Scientist: The target is a halobacterial output domain-containing protein from Halomicroarcula.

Target sequence: MTTGRGSRPEAVGSIVYEIVDRIADREGVEPTALPALSEQTDPAALNALVETAESVEITLELYGYEVTVDADETVRVEPI

Starting antibody Fv, numbered sequentially along each chain: VH: EVKLVESGGGLVKPGGSLKLSCTASGITFRSQHMSWVRQIPEKRLEWVASINVAGLTNYPDSVKGRFTISRDNVRNILYLQMSSLRSEDTALYYCARGKASDYWGQGTLVTVSS VL: DIVMTQAAFSNPVTLGTSASISCRSTKSLLDSDGFTLLYWYLQKPGQSPQLLIYQVSNRASGVPDRFSSSGSGTDFTLRISRVEAEDVGVYYCAQHHQDPYTFGGGTKLEIK

This is the structural model for those sequences.
Amino acid sequence: MTTGRGSRPEAVGSIVYEIVDRIADREGVEPTALPALSEQTDPAALNALVETAESVEITLELYGYEVTVDADETVRVEPI
Amino acid sequence: EVKLVESGGGLVKPGGSLKLSCTASGITFRSQHMSWVRQIPEKRLEWVASINVAGLTNYPDSVKGRFTISRDNVRNILYLQMSSLRSEDTALYYCARGKASDYWGQGTLVTVSS
Amino acid sequence: DIVMTQAAFSNPVTLGTSASISCRSTKSLLDSDGFTLLYWYLQKPGQSPQLLIYQVSNRASGVPDRFSSSGSGTDFTLRISRVEAEDVGVYYCAQHHQDPYTFGGGTKLEIK
Repeated sequence: MTTGRGSRPEAVGSIVYEIVDRIADREGVEPTALPALSEQTDPAALNALVETAESVEITLELYGYEVTVDADETVRVEPI
Repeated sequence: EVKLVESGGGLVKPGGSLKLSCTASGITFRSQHMSWVRQIPEKRLEWVASINVAGLTNYPDSVKGRFTISRDNVRNILYLQMSSLRSEDTALYYCARGKASDYWGQGTLVTVSS
Repeated sequence: DIVMTQAAFSNPVTLGTSASISCRSTKSLLDSDGFTLLYWYLQKPGQSPQLLIYQVSNRASGVPDRFSSSGSGTDFTLRISRVEAEDVGVYYCAQHHQDPYTFGGGTKLEIK
């Protein structure tokens, strides 16, 4: 394990981290208290979808929230 | 097809206890904020309990300490344990899905009477 | 608690005309993310409540575009253009800004 690997969350999808963090804030809990992301969606599919956001705006549903990621990588989290 | 079916209502004396159930199908239940809302016939609606996806619960002061919401994410069942019941708890109890309460069951009637 | 206030009855309306239903809150419903957390529900006779409008102006799935809502801060209005017989029921506003979530007392829509 290298010293830099755990401190570069963009390699793990910093946008996915931001989405989960925003949802945890709205739920009033720490991100680790949320059900596992794999129970909500396929993680590989989610990563692929977020990567396409550089070209088009995407909208998806996670944990009962509507999540939008636009071409500028701006994340919007809205309760449904 | 989304379906929420409440059960467990009935007649109970003041001071008694009752446990309501709401069985959910057609949704990914563990991903849903869930709530109980009650309605006195022909009168206003009152939110009485909620539980979020992480299990954090909230209650209004009118029922806090007497009502407990819980969820079974394996069986897709939402519960409301009611204790120290009072006549003013008489109402039709709905379970509702989501923070917006965008789907409601048909309700189960609780009557608290001497 | 945030109190939501509605009149118990609308003025009776003729089919095909417009109706308006007012709702007032004791506190602004604008949250820190810029959403105004005001919701409208319809309860038709003998049915459970159904969501009509979320966050002031967004129609729920399946709700016709003759339903609209506007307002800001503490004052909100639901408008129904071209009222139909199936629109009869009680309309509730609700706030989801602050726990506990609270409902207005409901406004009954009546047809002349």

Colleague: Every structure and effect here is computed, by comparing predicted interfaces, and none is measured.

Scientist: Consider H:S31Q+H:V53I, where H: marks the heavy chain, L: the light, and target residues go unprefixed. Does it raise, lower, or preserve binding?

Colleague: It preserves predicted binding. These substitutions enlarge side chains in CDR-H1 and CDR-H2, but neither version settles into a reliable pose, so there are no contacts to compare. The starting design remains the incumbent.

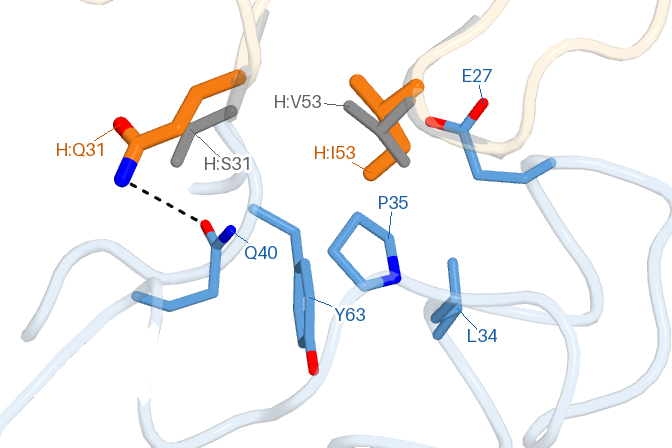
H:V53I and H:S31Q near target E27, L34, P35, Q40 and Y63, with old side chains gray, new ones orange and target residues blue. Here and below, any dashes link polar atoms that lie close in one sampled model; only those that persist from model to model count as bonds in the text.

Scientist: Is H:V53A+L:F35Y something I'd regret ordering, binding-wise?

Colleague: Probably; predicted binding gets worse. The candidate trims a CDR-H2 side chain and adds a hydroxyl in CDR-L1. Its placement is still uncertain, so contacts can't explain the drop.

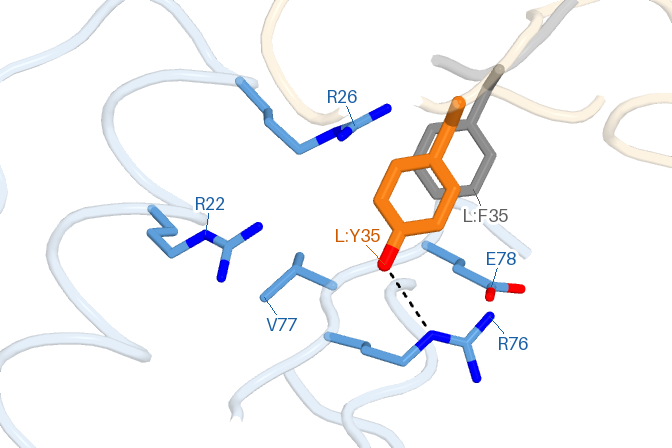
L:F35Y with target R22, R26, R76, V77 and E78.

Scientist: Does H:K99H strengthen binding to the target?

Colleague: Yes, predicted binding is far stronger, and a credible pose emerges. In CDR-H3, H:H99 hydrogen-bonds to target E27 and Y65, rests against Y65 and P79, and hydrogen-bonds with the backbone of I80, including through its own backbone. A compact ring that can both donate and accept hydrogen bonds probably suits this partly polar site better than flexible lysine. This becomes the incumbent.

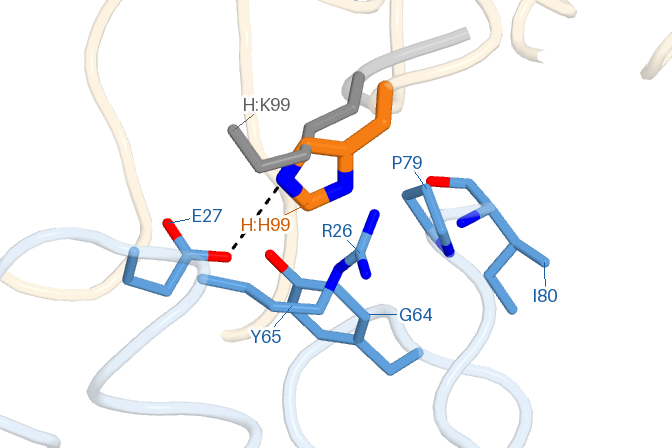
H:K99H with target E27, Y65, P79 and I80.

Scientist: Consider H:A100V. What happens to binding?

Colleague: Predicted binding is about unchanged. In CDR-H3, alanine only grazes target I80, whereas valine packs against it. Meanwhile L:D33 loses a backbone hydrogen bond with R76, which may offset that gain. The incumbent stays.

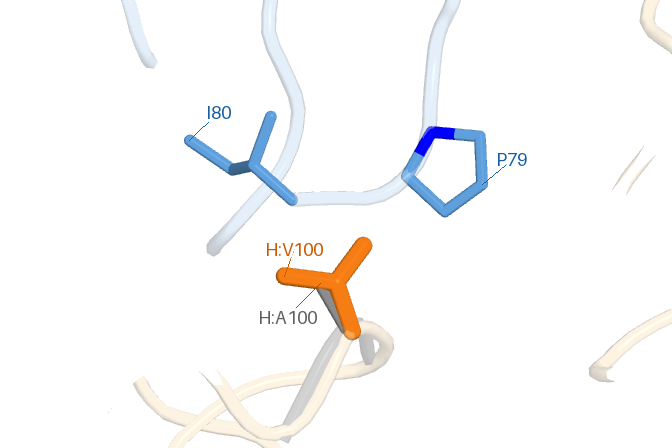
H:A100V with target P79 and I80.

Scientist: Would I regret ordering H:S31N+L:L37V?

Colleague: Probably; binding is expected to weaken. H:N31 keeps serine's hydrogen bonds to target Q40 and the G64 backbone. In CDR-L1, however, the shorter valine gives up leucine's light touch on R26 and P79. The bonds from L:D33 to R76 and L:Q55 to E78 also go, so I suspect the light-chain substitution.

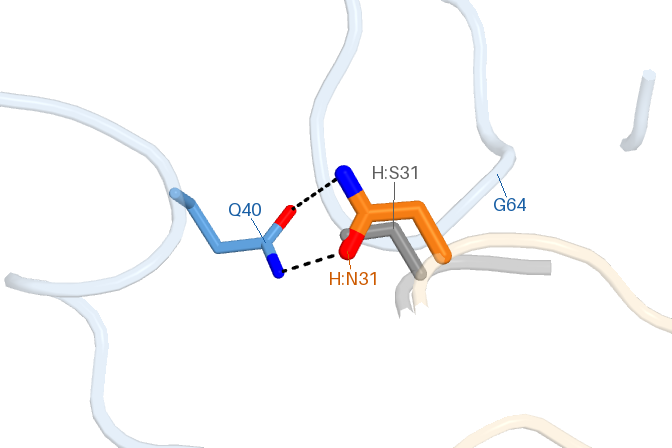
H:S31N with target Q40 and G64.

Scientist: Does H:N52R+L:D31G strengthen binding?

Colleague: No, predicted binding is far weaker, and the pose becomes unreliable. H:N52 in CDR-H2 normally hydrogen-bonds to the side chain and backbone of target E27, while L:D31 in CDR-L1 forms a salt bridge with R26. Arginine complements E27 in charge but may be too long, and glycine cannot form that bridge. Either could be responsible.

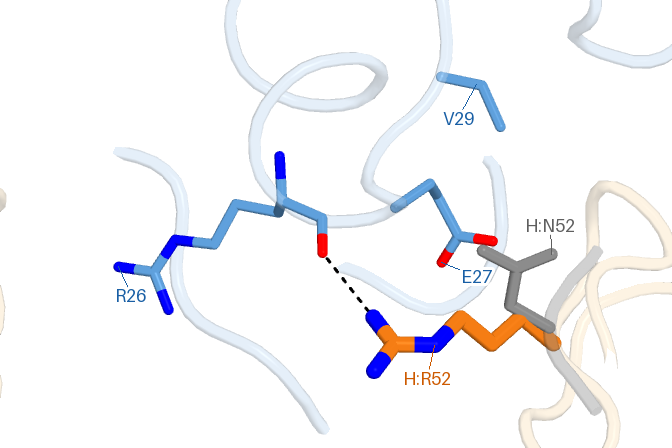
H:N52R with target R26, E27 and V29.

Scientist: Consider H:S31N+H:Q32D+H:A100V+L:L37F. Is binding raised, lowered, or preserved?

Colleague: Raised, by prediction, and this is the new incumbent. L:F37 sits against target P79, which leucine only brushes, and H:V100 packs against I80. H:N31 retains its hydrogen bonds, position H:32 has no lasting contact either way, and the L:D33 bond to R76 is lost. Aromatic rings often stack well on proline, and H:A100V alone is neutral, so L:L37F is a plausible contributor, though it isn't isolated.

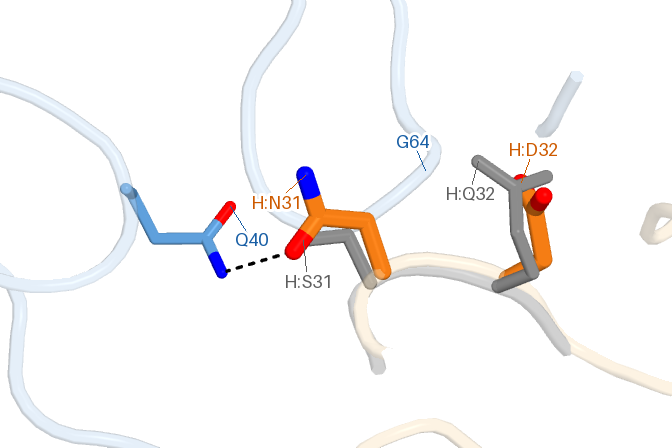
H:S31N and H:Q32D with target Q40 and G64.

Scientist: Is H:N52D+L:D33E an order I'd regret?

Colleague: Probably; predicted binding falls sharply, with no dependable pose. Aspartate at H:52 would put a negative charge beside target E27, where neutral asparagine donates hydrogen bonds. L:D33 forms salt bridges with R22 and R26 on a target helix, and glutamate keeps the charge but changes the reach. Repulsion or misplacement could each account for it.

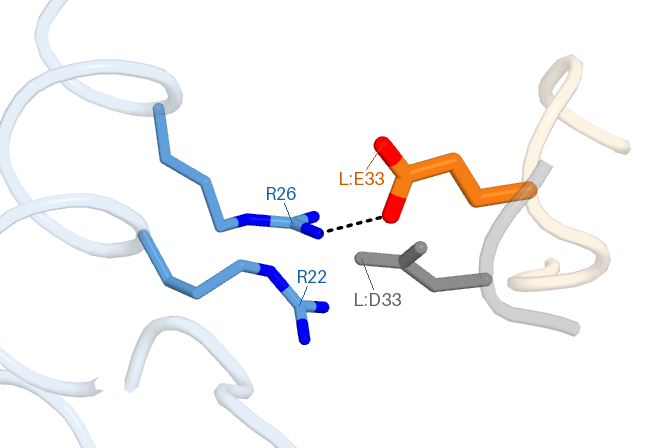
L:D33E with target R22 and R26.

Scientist: Does L:D33P+L:F37M make binding stronger?

Colleague: No, it is predicted to be weaker. Methionine still lies against target P79, but proline abandons the salt bridges to R22 and R26, and L:Q55 stops packing against E78. Losing the acid opposite those arginines seems the likeliest cause.

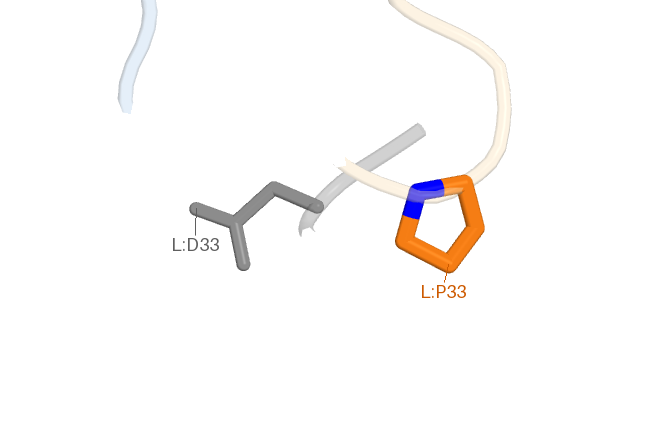
L:D33P, with the old binder laid onto the new pose and no target residue close enough to draw.

Scientist: Consider H:V53W+L:F35H. Which way does binding go?

Colleague: Steeply down in the prediction, and no clear pose survives. H:V53 nestles against target E27, P35 and Y63, where tryptophan may be too bulky. L:F35 lies along the strand from R76 to E78, which a smaller, more polar histidine may cover poorly. Their effects can't be separated here.

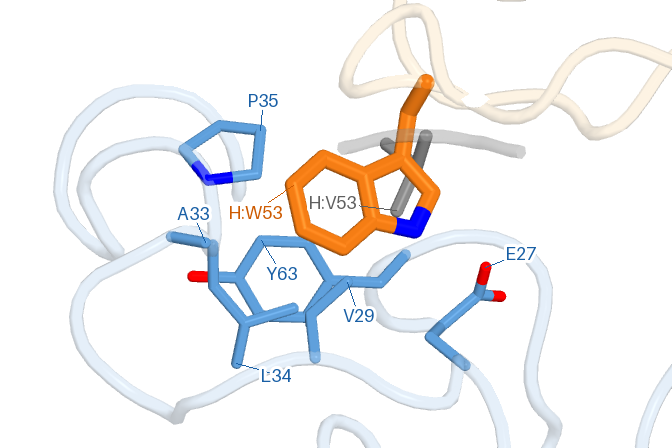
H:V53W with target E27, L34, P35 and Y63.

Scientist: Would I regret L:V56A+L:Y101R?

Colleague: No, predicted binding improves, and it takes over as incumbent. Neither position, in CDR-L2 and CDR-L3 respectively, touches the target consistently before or after, so the contacts don't explain the gain.

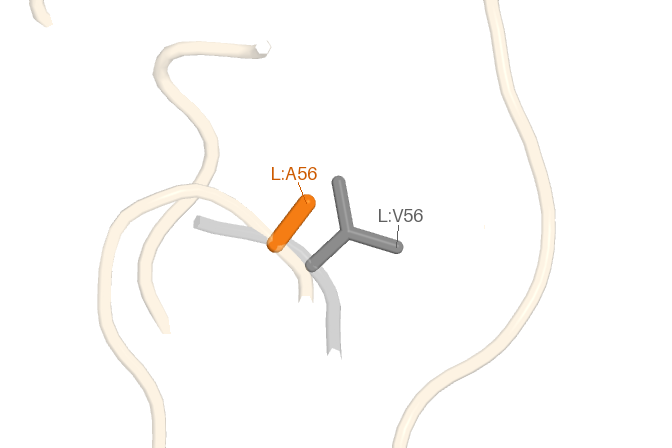
L:V56A, with no target residue close enough to draw.

Scientist: Does H:N31L+H:L56M+L:D33Y+L:F35Y strengthen binding?

Colleague: No, modelled binding is much weaker. H:L31 trades the hydrogen bond to target Q40 for packing against P35 and Q40, and H:M56 loosens leucine's hold on V29. L:Y33 leans on R22 without the salt bridges. L:Y35 gains a hydrogen bond to the V77 backbone but leaves R76. Elsewhere, H:R30 pairs with E39 and H:A54 meets A33, while H:V53 loses Y63 and L:Q55 its bond to E78. The new contacts apparently can't repay the losses.

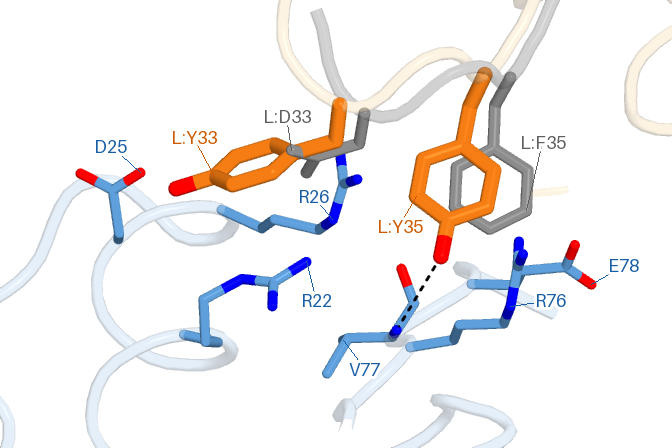
L:F35Y and L:D33Y with target R22, R26, R76, V77 and E78.

Scientist: Consider L:F35H+L:Y54R. Does it raise, lower, or preserve binding?

Colleague: It lowers predicted binding. At framework position L:54, arginine forms a salt bridge with target E78, which tyrosine only skims, and H:N31 regains its backbone bond with G64. But histidine merely brushes R26 and V77 in place of phenylalanine's broad strand contact, and L:Q55 loses its hydrogen bonds to E78 and the P79 backbone. An added salt bridge seemingly doesn't make up for that.

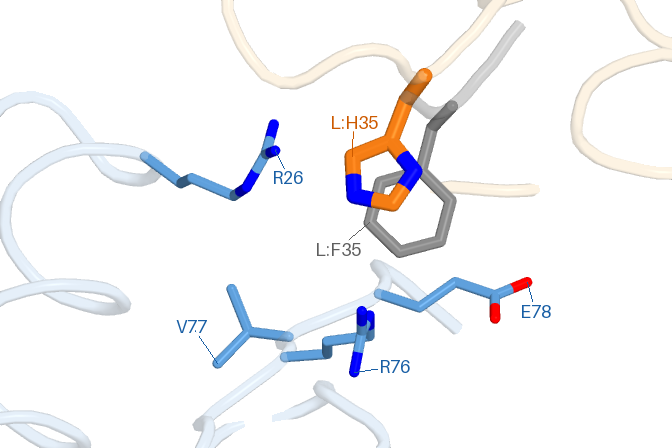
L:F35H with target R26, R76, V77 and E78.

Scientist: Is H:N31S+H:A54F something I'd regret ordering?

Colleague: Probably; predicted binding is far worse, and the pose is no longer trustworthy. Serine at H:31 bonds to target Q40 in an earlier incumbent, so suspicion falls on H:A54F. That CDR-H2 alanine tucks against V29 and L34, probably leaving too little room for a ring.

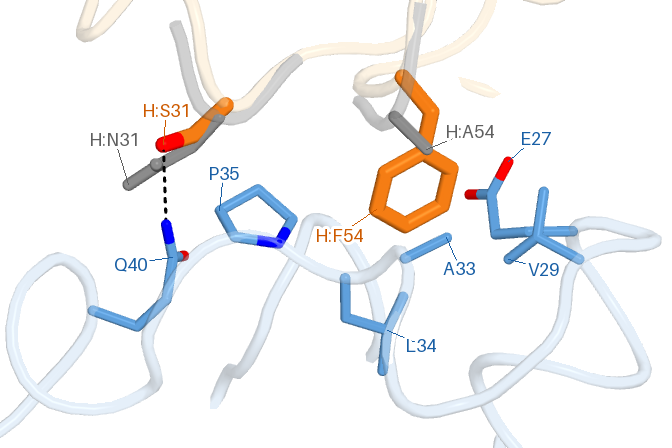
H:A54F and H:N31S with target V29, A33, L34 and Q40.

Scientist: Does H:G98K+H:V100Y+L:D31L+L:Y54H strengthen binding?

Colleague: No, expected binding drops heavily, without a convincing pose. H:G98 and H:V100 flank H:H99 next to target I80, so larger residues may crowd that spot. L:D31L removes the acid that pairs with R26, and L:Y54H alters a marginal contact with E78 and I80. No single substitution can be blamed.

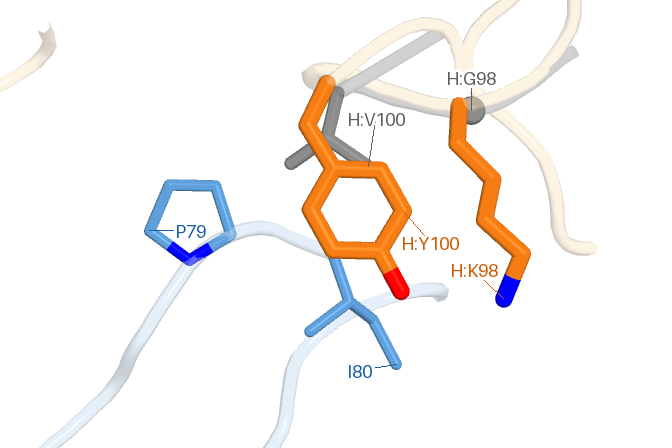
H:V100Y and H:G98K with target P79 and I80.

Scientist: Consider H:H99L+L:Y54K. What does it do to binding?

Colleague: It greatly lowers predicted binding. Leucine keeps the packing against target Y65 and P79 and the backbone bond with I80, but cannot hydrogen-bond to E27 or Y65. L:K54 makes no lasting contact. H:V53 also loses P35 and L:Q55 its bond to E78, though H:N31 regains G64. This suggests that filling the histidine's space isn't enough.

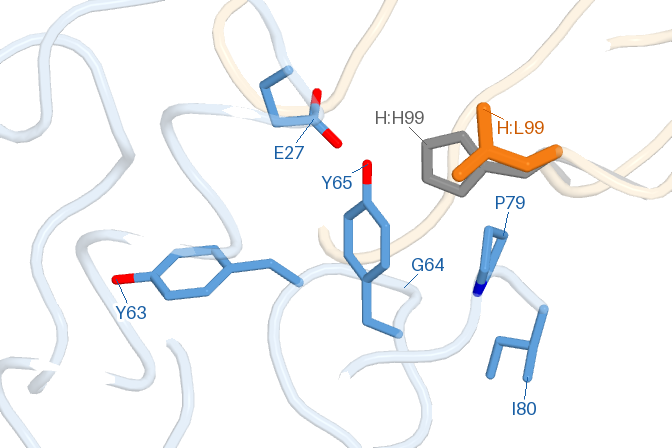
H:H99L with target E27, Y65, P79 and I80.

Scientist: Would I regret ordering H:H99L+L:F35Y?

Colleague: Probably; predicted binding is far worse, and the placement becomes doubtful. Leucine again removes histidine's polar ring, while tyrosine adds a hydroxyl by the target strand. Both H:H99L candidates fare badly, which points to the histidine, although every candidate with L:F35Y also loses ground.

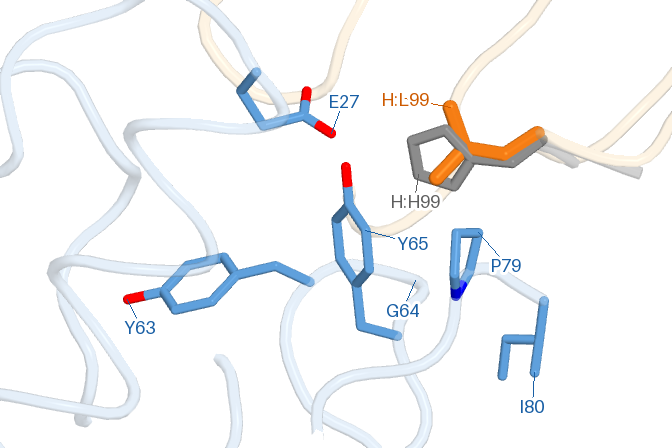
H:H99L with target E27, Y63, Y65, P79 and I80.

Scientist: Which design comes out best overall?

Colleague: The incumbent, carrying H:S31N+H:Q32D+H:K99H+H:A100V+L:L37F+L:V56A+L:Y101R. It is predicted to bind far better than the start, with moderate confidence in its interface.

Its sequence: VH: EVKLVESGGGLVKPGGSLKLSCTASGITFRNDHMSWVRQIPEKRLEWVASINVAGLTNYPDSVKGRFTISRDNVRNILYLQMSSLRSEDTALYYCARGHVSDYWGQGTLVTVSS VL: DIVMTQAAFSNPVTLGTSASISCRSTKSLLDSDGFTFLYWYLQKPGQSPQLLIYQASNRASGVPDRFSSSGSGTDFTLRISRVEAEDVGVYYCAQHHQDPRTFGGGTKLEIK

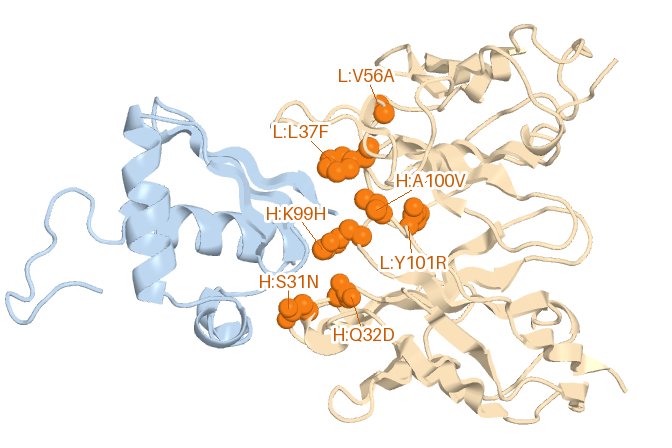
The whole final complex, with the target pale blue, the binder pale orange and side chains that differ from the start as orange spheres.

Scientist: What does this target want from a binder?

Colleague: The predictions most clearly favor histidine at H:99, combining hydrogen bonds to target E27 and Y65 with packing against Y65 and P79. The other preferences rest on combined substitutions and are less certain.

For the helix carrying R22, R26 and E27, they favor aspartates at L:31 and L:33 opposite the arginines, and neutral asparagine at H:52 against the glutamate. Along R76 to I80, they favor phenylalanines at L:35 and L:37, with L:Q55 and L:N58 hydrogen-bonding to E78 and valine or alanine at H:100. The patch around V29, L34, P35 and Y63 suits compact nonpolar residues at H:53 and H:54, with leucine at H:56, while Q40 suits a small polar partner at H:31.

They disfavor bulky rings at H:53 and H:54, removing the CDR-L1 acids, and more polar rings at L:35. Above all, they argue against trading the hydrogen bonds of H:H99 for packing alone.